Refining a nanobody against a CobQ/CobB/MinD/ParA domain protein

The target is a CobQ/CobB/MinD/ParA nucleotide binding domain-containing protein from the archaeal family Sulfolobaceae.

Target sequence: MSFYSNTIKFIQLLYLKKIISIGKFYILKITDSNMIYILGVKGGIGKTTFSIYFAKHLSSLGKKVLYIDCDYLSFGSLILGHKNIGLVREIENRLPPLSRSLEYISSFYVLKLFTDPLDSSKIYRLEEKIYNAFEKIKDLDIEYIILDSTVGLMPDDIIIKSLEKLSILEKGVYLTDIGSLNATIRYAKMWSNLQYKALVVNMVPPIPEELSEAISIVKNVYPYNMFNTIAIVPFDEELYNYNPSREIQNKRLNLILLSMLNNSDNIIIN

Starting nanobody sequence: EVQLVESGGGLVQAGGSLRLSCVASGISLKNDVNAWYRQPPGNERDWVATISPHYTLYADSVKGRFTVSRDNAKNTLYLQMNSLEPEDTATYYCWDNKADIWGQGTLVTVSS

The two are predicted to dock like this:
């Protein structure tokens, strides 16, 4: 009995699970808010792009959405037009809670945590005040919170612990490229309390040889039963063009989002 | 010459109601973020409520009893205070985000 024979059988089981899952989509819209963490161990793999895409598409479905920019450089806030100070600086300046850090932009709320990277070192001594500000989010009747994480954000981070106290259903999207795949899988194992996990291999060149190689790599190294959804997303230049007059559509991102909303298993690799 | 001028403070019995007004001049409150703060005698200034075009927020101590509102035509911010308690005794200030200014304050005294 060869080691590779067992691996192939498990991959075939994943394909069968996908077929059954695609046959039934139930939208379990419950009264609880959903937290979607956009996570990754490497910069430049598309976390901000996915975060903004999901926020915009949920908003276009009429959902009340909060985008949290947890990145130390606040690139997502800049793209969205949030040029004010972040929550850490707002707290230090004793300003009204959420008065500058929270803005309503592009039909959803944008919460900026950091004005600049130095603010990240101050979270430790401001834990209670950060939690109290997050508590006020409950008063906004938010249905979906999209967290655009800093690289390598850990589940025991003060920000995550503060958000967990809101008693929100928690889901994770783990973005990676092929080169970081094994590190991303180990990182995902550190997150034990998420109700849904999606593995997304992004930045794959949209060339048949590269796509076939990525599929082969994913099939060979995927740890069994850890992720509800596994996806390969070929590089799509349109996703990285933030022209505000354009509506961007990407079929694979839509399928990933729908699978998460429905708590459905899916394999999106072809 | 941007100004915020509060009014409507005074003496009221516990359980009573007051409405505070904050008239802005030199700046439009439309599409802005505004807040009420209060400073109890001998204490630091405490946040009370915030209003923006898309949300309102309240301190836990006043939630359900106080209501912040805004009349853009009159360029005026309001704070409706109901079920007043002696602990609500304070000087109340309005604040404007764009100009980053405070008003002069209006005193509210709640007697037992």
């Amino acid at each position: 009995m060869s080691f590779y024979s067992n691996t192939i059988k498990f991959i075939q089981l994943l394909y069968l699970k996908k077929i059954i899952s695609i046959g039934k989509f139930y939208i379990l819209k419950i009264t609880d808010s959903n937290m979607i963490y956009i996570l990754g161990v490497k910069g430049g793999i598309g976390k901000t792009t996915f975060s903004i895409y999901f926020a915009k598409h949920l908003s276009s479905l009429g959902k009340k959405v909060l985008y949290i920019d947890c990145d130390y450089l606040s690139f997502g806030s800049l793209i969205l037009g949030h040029k004010n100070i972040g929550l850490v600086r707002e707290i230090e300046n004793r300003l009204p809670p959420l008065s500058r850090s929270l803005e309503y932009i592009s039909s959803f709320y944008v919460l900026k945590l950091f004005t600049d990277p130095l603010d990240s070192s101050k979270i430790y001594r401001l834990e209670e005040k950060i939690y109290n500000a997050f508590e006020k989010i409950k008063d906004l009747d938010i249905e979906y919170i999209i967290l655009d994480s800093t690289v390598g954000l850990m589940p025991d981070d003060i920000i995550i612990k503060s958000l967990e106290k809101l008693s929100i259903l928690e889901k994770g999207v783990y973005l990676t490229d092929i080169g970081s795949l094994n590190a991303t899988i180990r990182y995902a194992k550190m997150w034990s309390n998420l109700q849904y996990k999606a593995l997304v291999v992004n930045m794959v060149p949209p060339i048949p040889e590269e796509l076939s190689e990525a599929i082969s790599i994913v099939k060979n190294v995927y740890p069994y039963n850890m992720f509800n959804t596994i996806a390969i997303v070929p590089f799509d230049e349109e996703l990285y063009n933030y022209n505000p007059s354009r509506e961007i559509q990407n079929k694979r991102l839509n399928l990933i989002l729908l699978s998460m909303l429905n708590n459905s298993d899916n394999i999106i690799i072809n | 010459e941007v100004q915020l001028v509060e009014s409507g403070g005074g003496l009221v019995q516990a359980g009573g109601s007051l409405r505070l007004s904050c008239v802005a001049s030199g700046i439009s409150l439309k599409n802005d973020v505004n807040a009420w703060y209060r400073q109890p005698p001998g204490n630091e200034r405490d946040w009370v409520a915030t209003i923006s075009p898309h949300y309102t927020l309240y301190a836990d101590s006043v939630k359900g009893r106080f209501t912040v509102s805004r009349d853009n035509a009159k360029n005026t911010l309001y704070l409706q205070m109901n079920s007043l308690e002696p602990e609500d005794t304070a000087t109340y200030y309005c604040w404007d985000n764009k100009a980053d200014i405070w008003g002069q304050g209006t005193l509210v005294t709640v007697s037992s």

The site on the target combines a loop from R94 to R100, strand residues L102, Y104 and Y109, and helix residues E135, K136, D139 and L140. Both chains are numbered sequentially, with no antibody numbering scheme. All structures and outcomes here are computed predictions, untested by experiment.

At the start, the nanobody meets the target loop with CDR1, CDR3 and framework residues Y37 and W47. Its CDR2 reaches across to the strands and helix, while its framework residues D60 and K63 form salt bridges with target K136 and D139. Each candidate is built from, and compared with, the parent sequence, meaning the best design so far.

Candidate 1. In the presence of D100→E, predicted binding appears essentially unaffected. In CDR3, binder D100 forms a salt bridge with target R100. The longer glutamate keeps that bridge and also rests against the arginine. Elsewhere, binder Y37 loses its hydrogen bond to the target R94 backbone, and binder W95 loses contact with target S99. Gains and losses may cancel, and the aspartate stays.

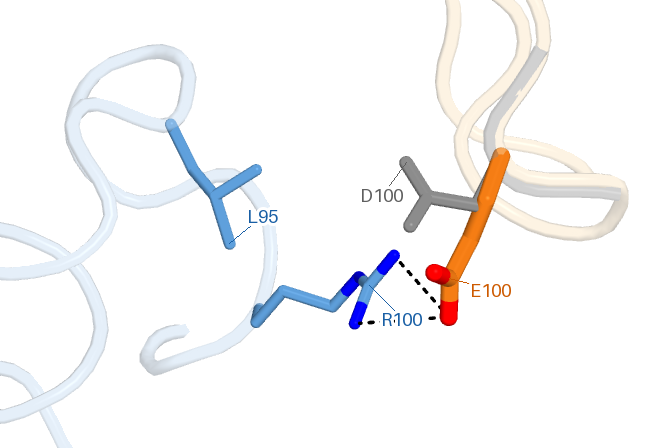
D100→E near target L95 and R100, with the old side chain gray, the new one orange and target residues blue. These views use one predicted model apiece and draw its polar contacts as dashes; the text follows the consensus of the predictions, so the two can differ.

Candidate 2. The L57→D variant is set against the parent sequence, and its predicted binding is far inferior. In CDR2, L57 lies against target L98 and K136. With aspartate there, the complex cannot be modelled reliably. Although a lysine is nearby, the likely problem is the cost of stripping water from a charge where a greasy side chain used to sit.

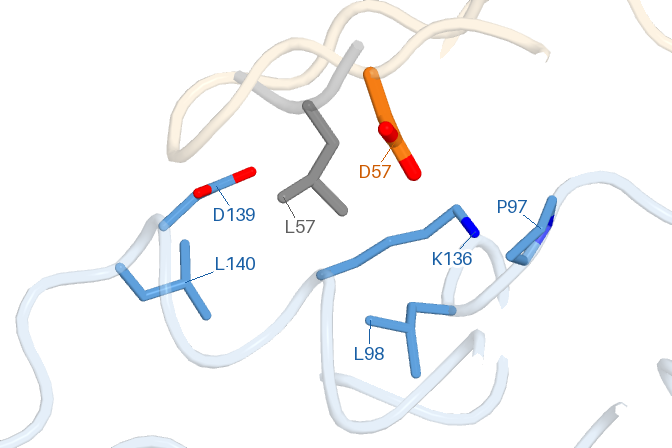
L57→D beside target L98, K136 and L140.

Candidate 3. With H54→F + L57→S, the binder's modelled hold on the target loosens sharply. In the parent's CDR2, H54 touches target Y104 and Y109 and hydrogen-bonds to Y109 through its backbone, while L57 covers target L98 and K136. No dependable arrangement emerges for the variant. Serine may be too small and polar to replace leucine, but the two swaps' effects cannot be separated.

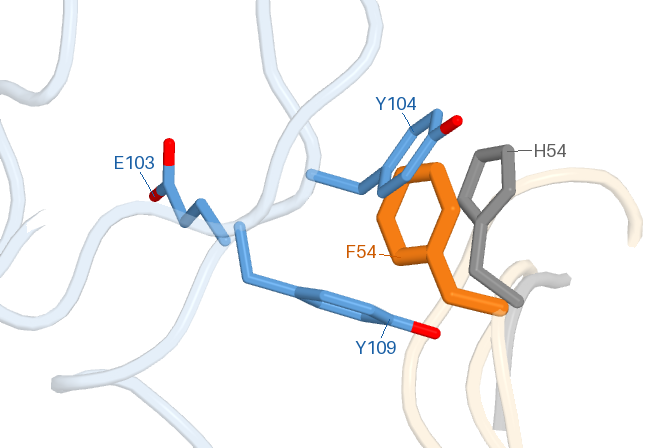
H54→F laid onto the parent's pose, near target Y104 and Y109.

Candidate 4. Introduce L57→V and what you get is a decline in predicted binding. Valine is hydrophobic like the leucine that meets target L98 and K136, but it is shorter and branches closer to the backbone. The binder's placement becomes uncertain, so there are no new contacts to explain the decline, and the swap is not kept.

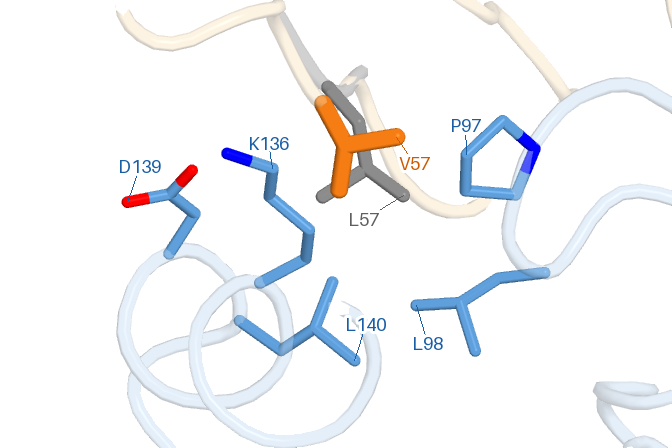
L57→V with target L98, K136 and L140.

Candidate 5. With Y55→L, the binder is predicted to bind much less tightly. In CDR2, Y55 sets its ring among target L102, Y109 and L140 and hydrogen-bonds to the backbone of target L98. Leucine has neither ring nor hydroxyl, and the variant finds no convincing position on the target. Hydrophobicity alone seems insufficient here.

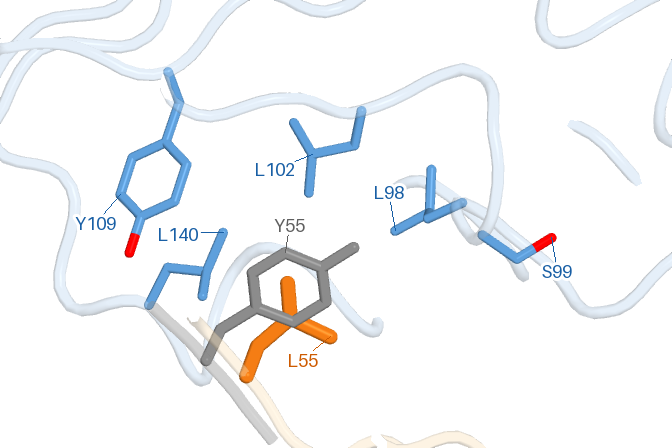
Y55→L among target L98, L102, Y109 and L140.

Candidate 6. In the presence of Y55→F + A59→G, computed binding appears enhanced. Binder F55 keeps contact with target L102 and L140, giving up the Y109 contact and the hydrogen bond to L98. Binder position 59, also in CDR2, only grazes target K136 before and after. Taken with the leucine result, this suggests that the ring at 55 matters more than the hydroxyl, although neither swap can be credited alone. Both enter the parent sequence.

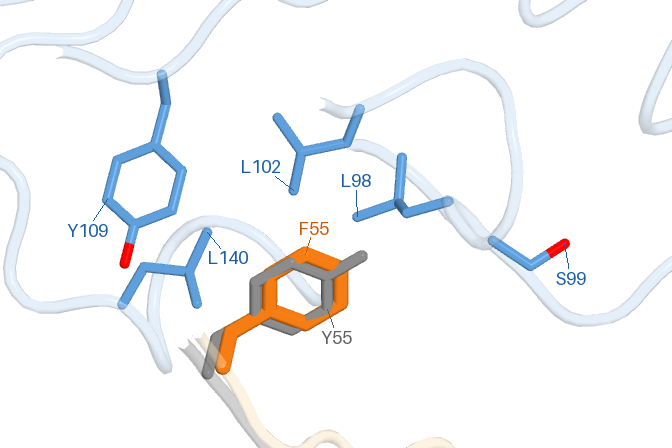
Y55→F among target L98, L102, Y109 and L140.

Candidate 7. The Y58→F variant is set against the parent sequence, and its predicted binding is about the same. This CDR2 residue hydrogen-bonds to target K136 through its backbone, which phenylalanine does too. The hydroxyl seems to add little, and Y58 stays.

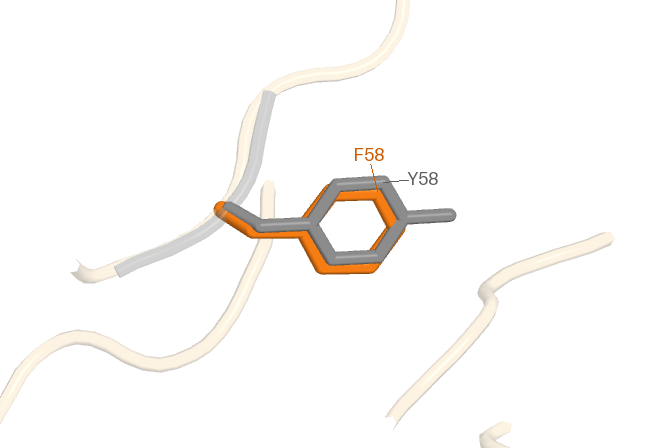
Y58→F, with no target residue close enough to be drawn.

Candidate 8. With L57→V, the binder's modelled hold on the target tightens. V57 keeps the contacts with target L98 and K136 and adds L140. Binder F55 now reaches target L98, and binder T50 gains a hydrogen bond to the target P97 backbone and a contact with S99, although binder N97 stops leaning on target R100.

The same swap hurt in candidate 4, before F55 and G59 were present. Perhaps those neighbours let the shorter side chain draw CDR2 closer to the target. A swap's value can depend on the sequence around it, and this time V57 is carried forward.

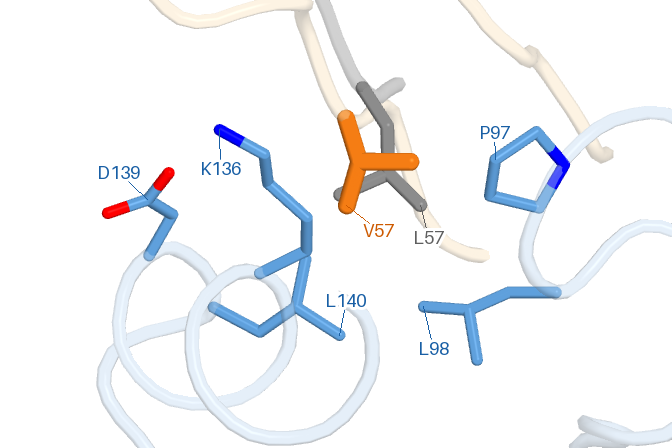
L57→V beside target P97, L98, K136 and L140.

Candidate 9. Introduce V57→M + N97→I and what you get is a steep decline in predicted binding, with no trustworthy model of the complex. Methionine may be too long for the space binder V57 fills between target L98, K136 and L140. In CDR3, isoleucine removes the amide that hydrogen-bonds to target R100. Either change, or both, could be responsible.

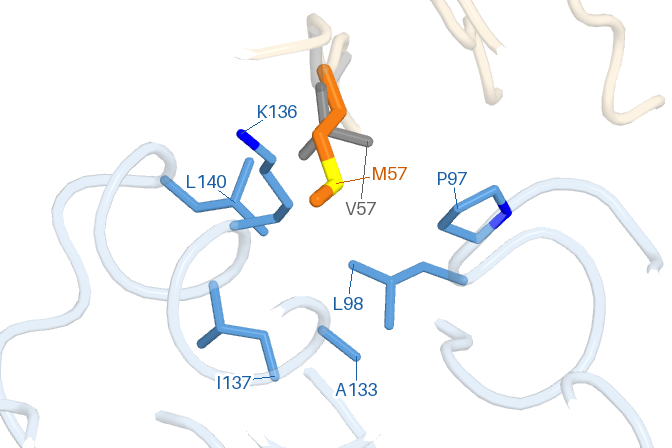
V57→M laid onto the parent's pose, near target L98, K136, I137 and L140.

Candidate 10. With N97→S, the binder is predicted to bind more tightly. The asparagine's hydrogen bond to target R100 gives way to one from the serine's backbone. A smaller side chain may let the CDR3 main chain approach the arginine more comfortably. S97 joins the parent sequence.

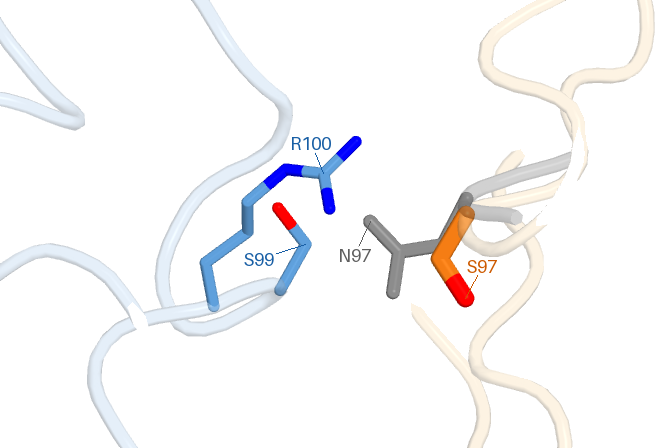
N97→S next to target S99 and R100.

Candidate 11. In the presence of H54→R, computed binding appears greatly diminished. Binder H54 rests on target Y104 and makes a backbone hydrogen bond to Y109, whereas the arginine variant cannot be placed with any certainty. A long, charged side chain may suit this aromatic strand surface less well than a compact ring does.

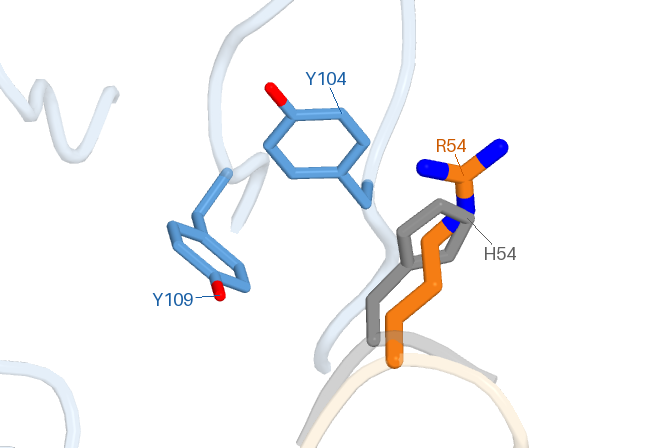
H54→R next to target Y104 and Y109.

Candidate 12. The F55→G + G59→I variant is set against the parent sequence, and its predicted binding is far inferior. By now binder F55 touches target L98, L102, Y109 and L140, so glycine would leave that hydrophobic patch uncovered. Isoleucine adds bulk where binder G59 only brushes target K136. The missing ring is a plausible cause, but paired swaps and an uncertain structure leave the question open.

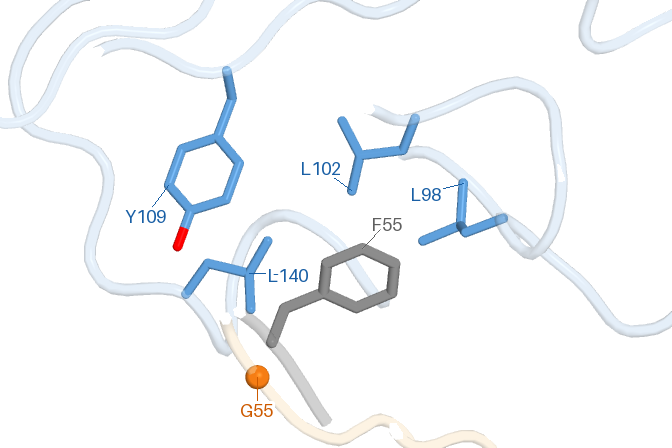
F55→G laid onto the parent's pose, among target L98, L102, Y109 and L140.

Candidate 13. With V33→L + Y58→G, the modelled hold on the target loosens greatly, and no clear binding arrangement remains. In CDR1, V33 sits against target S99, where leucine might crowd the loop. Glycine could make CDR2 too flexible around the backbone hydrogen bond from Y58 to target K136. Neither swap is tested alone.

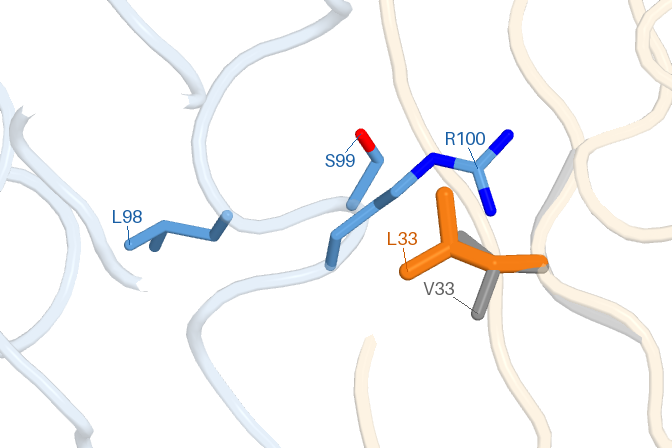
V33→L laid onto the parent's pose, near target L98, S99 and R100.

Candidate 14. Introduce S97→G and what you get is no real shift in predicted binding. Glycine preserves the backbone hydrogen bond to target R100, which suggests that the serine hydroxyl is dispensable. The parent sequence keeps S97.

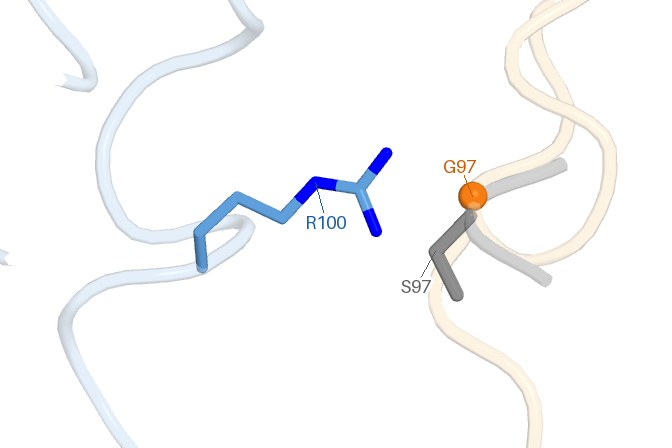
S97→G beside target R100.

Candidate 15. With T50→R + Y58→S, the binder is expected to bind far less tightly. In CDR2, T50 hydrogen-bonds to the target P97 backbone and touches S99, a close fit that may leave no room for arginine. Serine at binder 58 removes a ring that may steady the backbone facing target K136. The variant's placement is unresolved, as is each swap's share of the loss.

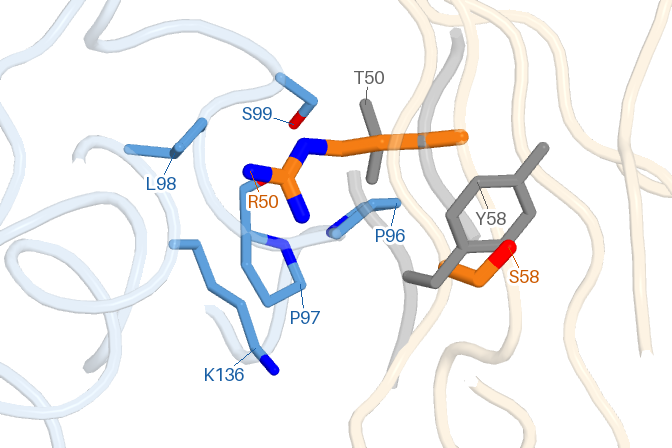
T50→R + Y58→S laid onto the parent's pose, near target P97, S99 and K136.

Candidate 16. In the presence of S97→T, predicted binding appears sharply diminished. Threonine retains the backbone hydrogen bond to target R100, but over in CDR2, Y58 loses its bond to target K136. Since serine and glycine both serve at 97, the added branch may nudge the whole binder. The local contacts do not explain so large a drop.

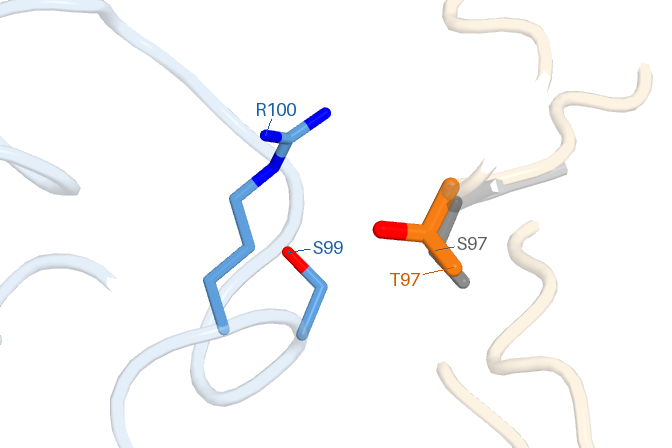
S97→T next to target S99 and R100.

Candidate 17. The Y58→K variant is set against the parent sequence, and its computed binding is far inferior. Binder K58 loses the backbone hydrogen bond and scarcely reaches target K136. Binder D60 also loses its salt bridge to K136, and its escape from the like charge of target E135 evidently does not compensate. The new positive charge may repel K136, or the missing ring may let this stretch shift.

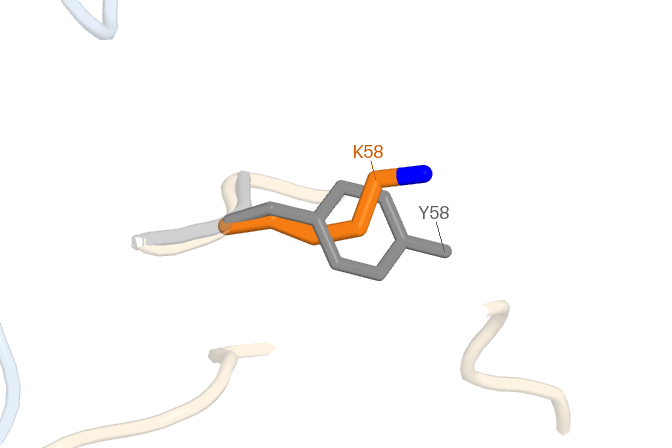
Y58→K, with no target residue near enough to be shown.

The best design overall is candidate 10, which carries Y55→F + L57→V + A59→G + N97→S. Its interface is modelled with confidence, and its predicted binding is far better than that of the starting nanobody.

Final sequence: EVQLVESGGGLVQAGGSLRLSCVASGISLKNDVNAWYRQPPGNERDWVATISPHFTVYGDSVKGRFTVSRDNAKNTLYLQMNSLEPEDTATYYCWDSKADIWGQGTLVTVSS

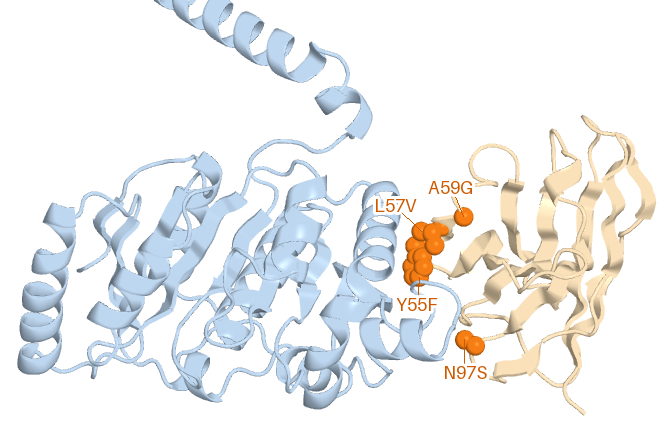
The final complex, with the target pale blue, the binder pale orange and side chains that differ from the start as orange spheres.

So what does this target want? The predictions favor a hydrophobic centre in CDR2, with an aromatic ring at binder 55 against target L98, L102, Y109 and L140. Beside it, binder 57 does best with a nonpolar side chain: leucine in the starting context, valine once F55 and G59 are present. They also favor keeping binder H54 on the target's strand tyrosines, binder T50 against the target loop, and tyrosine or phenylalanine at binder 58, even though that residue makes its bond through the backbone.

In CDR3, the predictions favor serine or glycine at 97 and an acidic residue at 100, both engaging target R100. Binder A35, Y37, W47 and W95 cover the target's loop prolines, and binder D60 and K63 pair with charges on the helix, though none of these is varied. The single swaps to avoid are those that put arginine at 54, leucine at 55, aspartate at 57, lysine at 58 or threonine at 97 of the binder.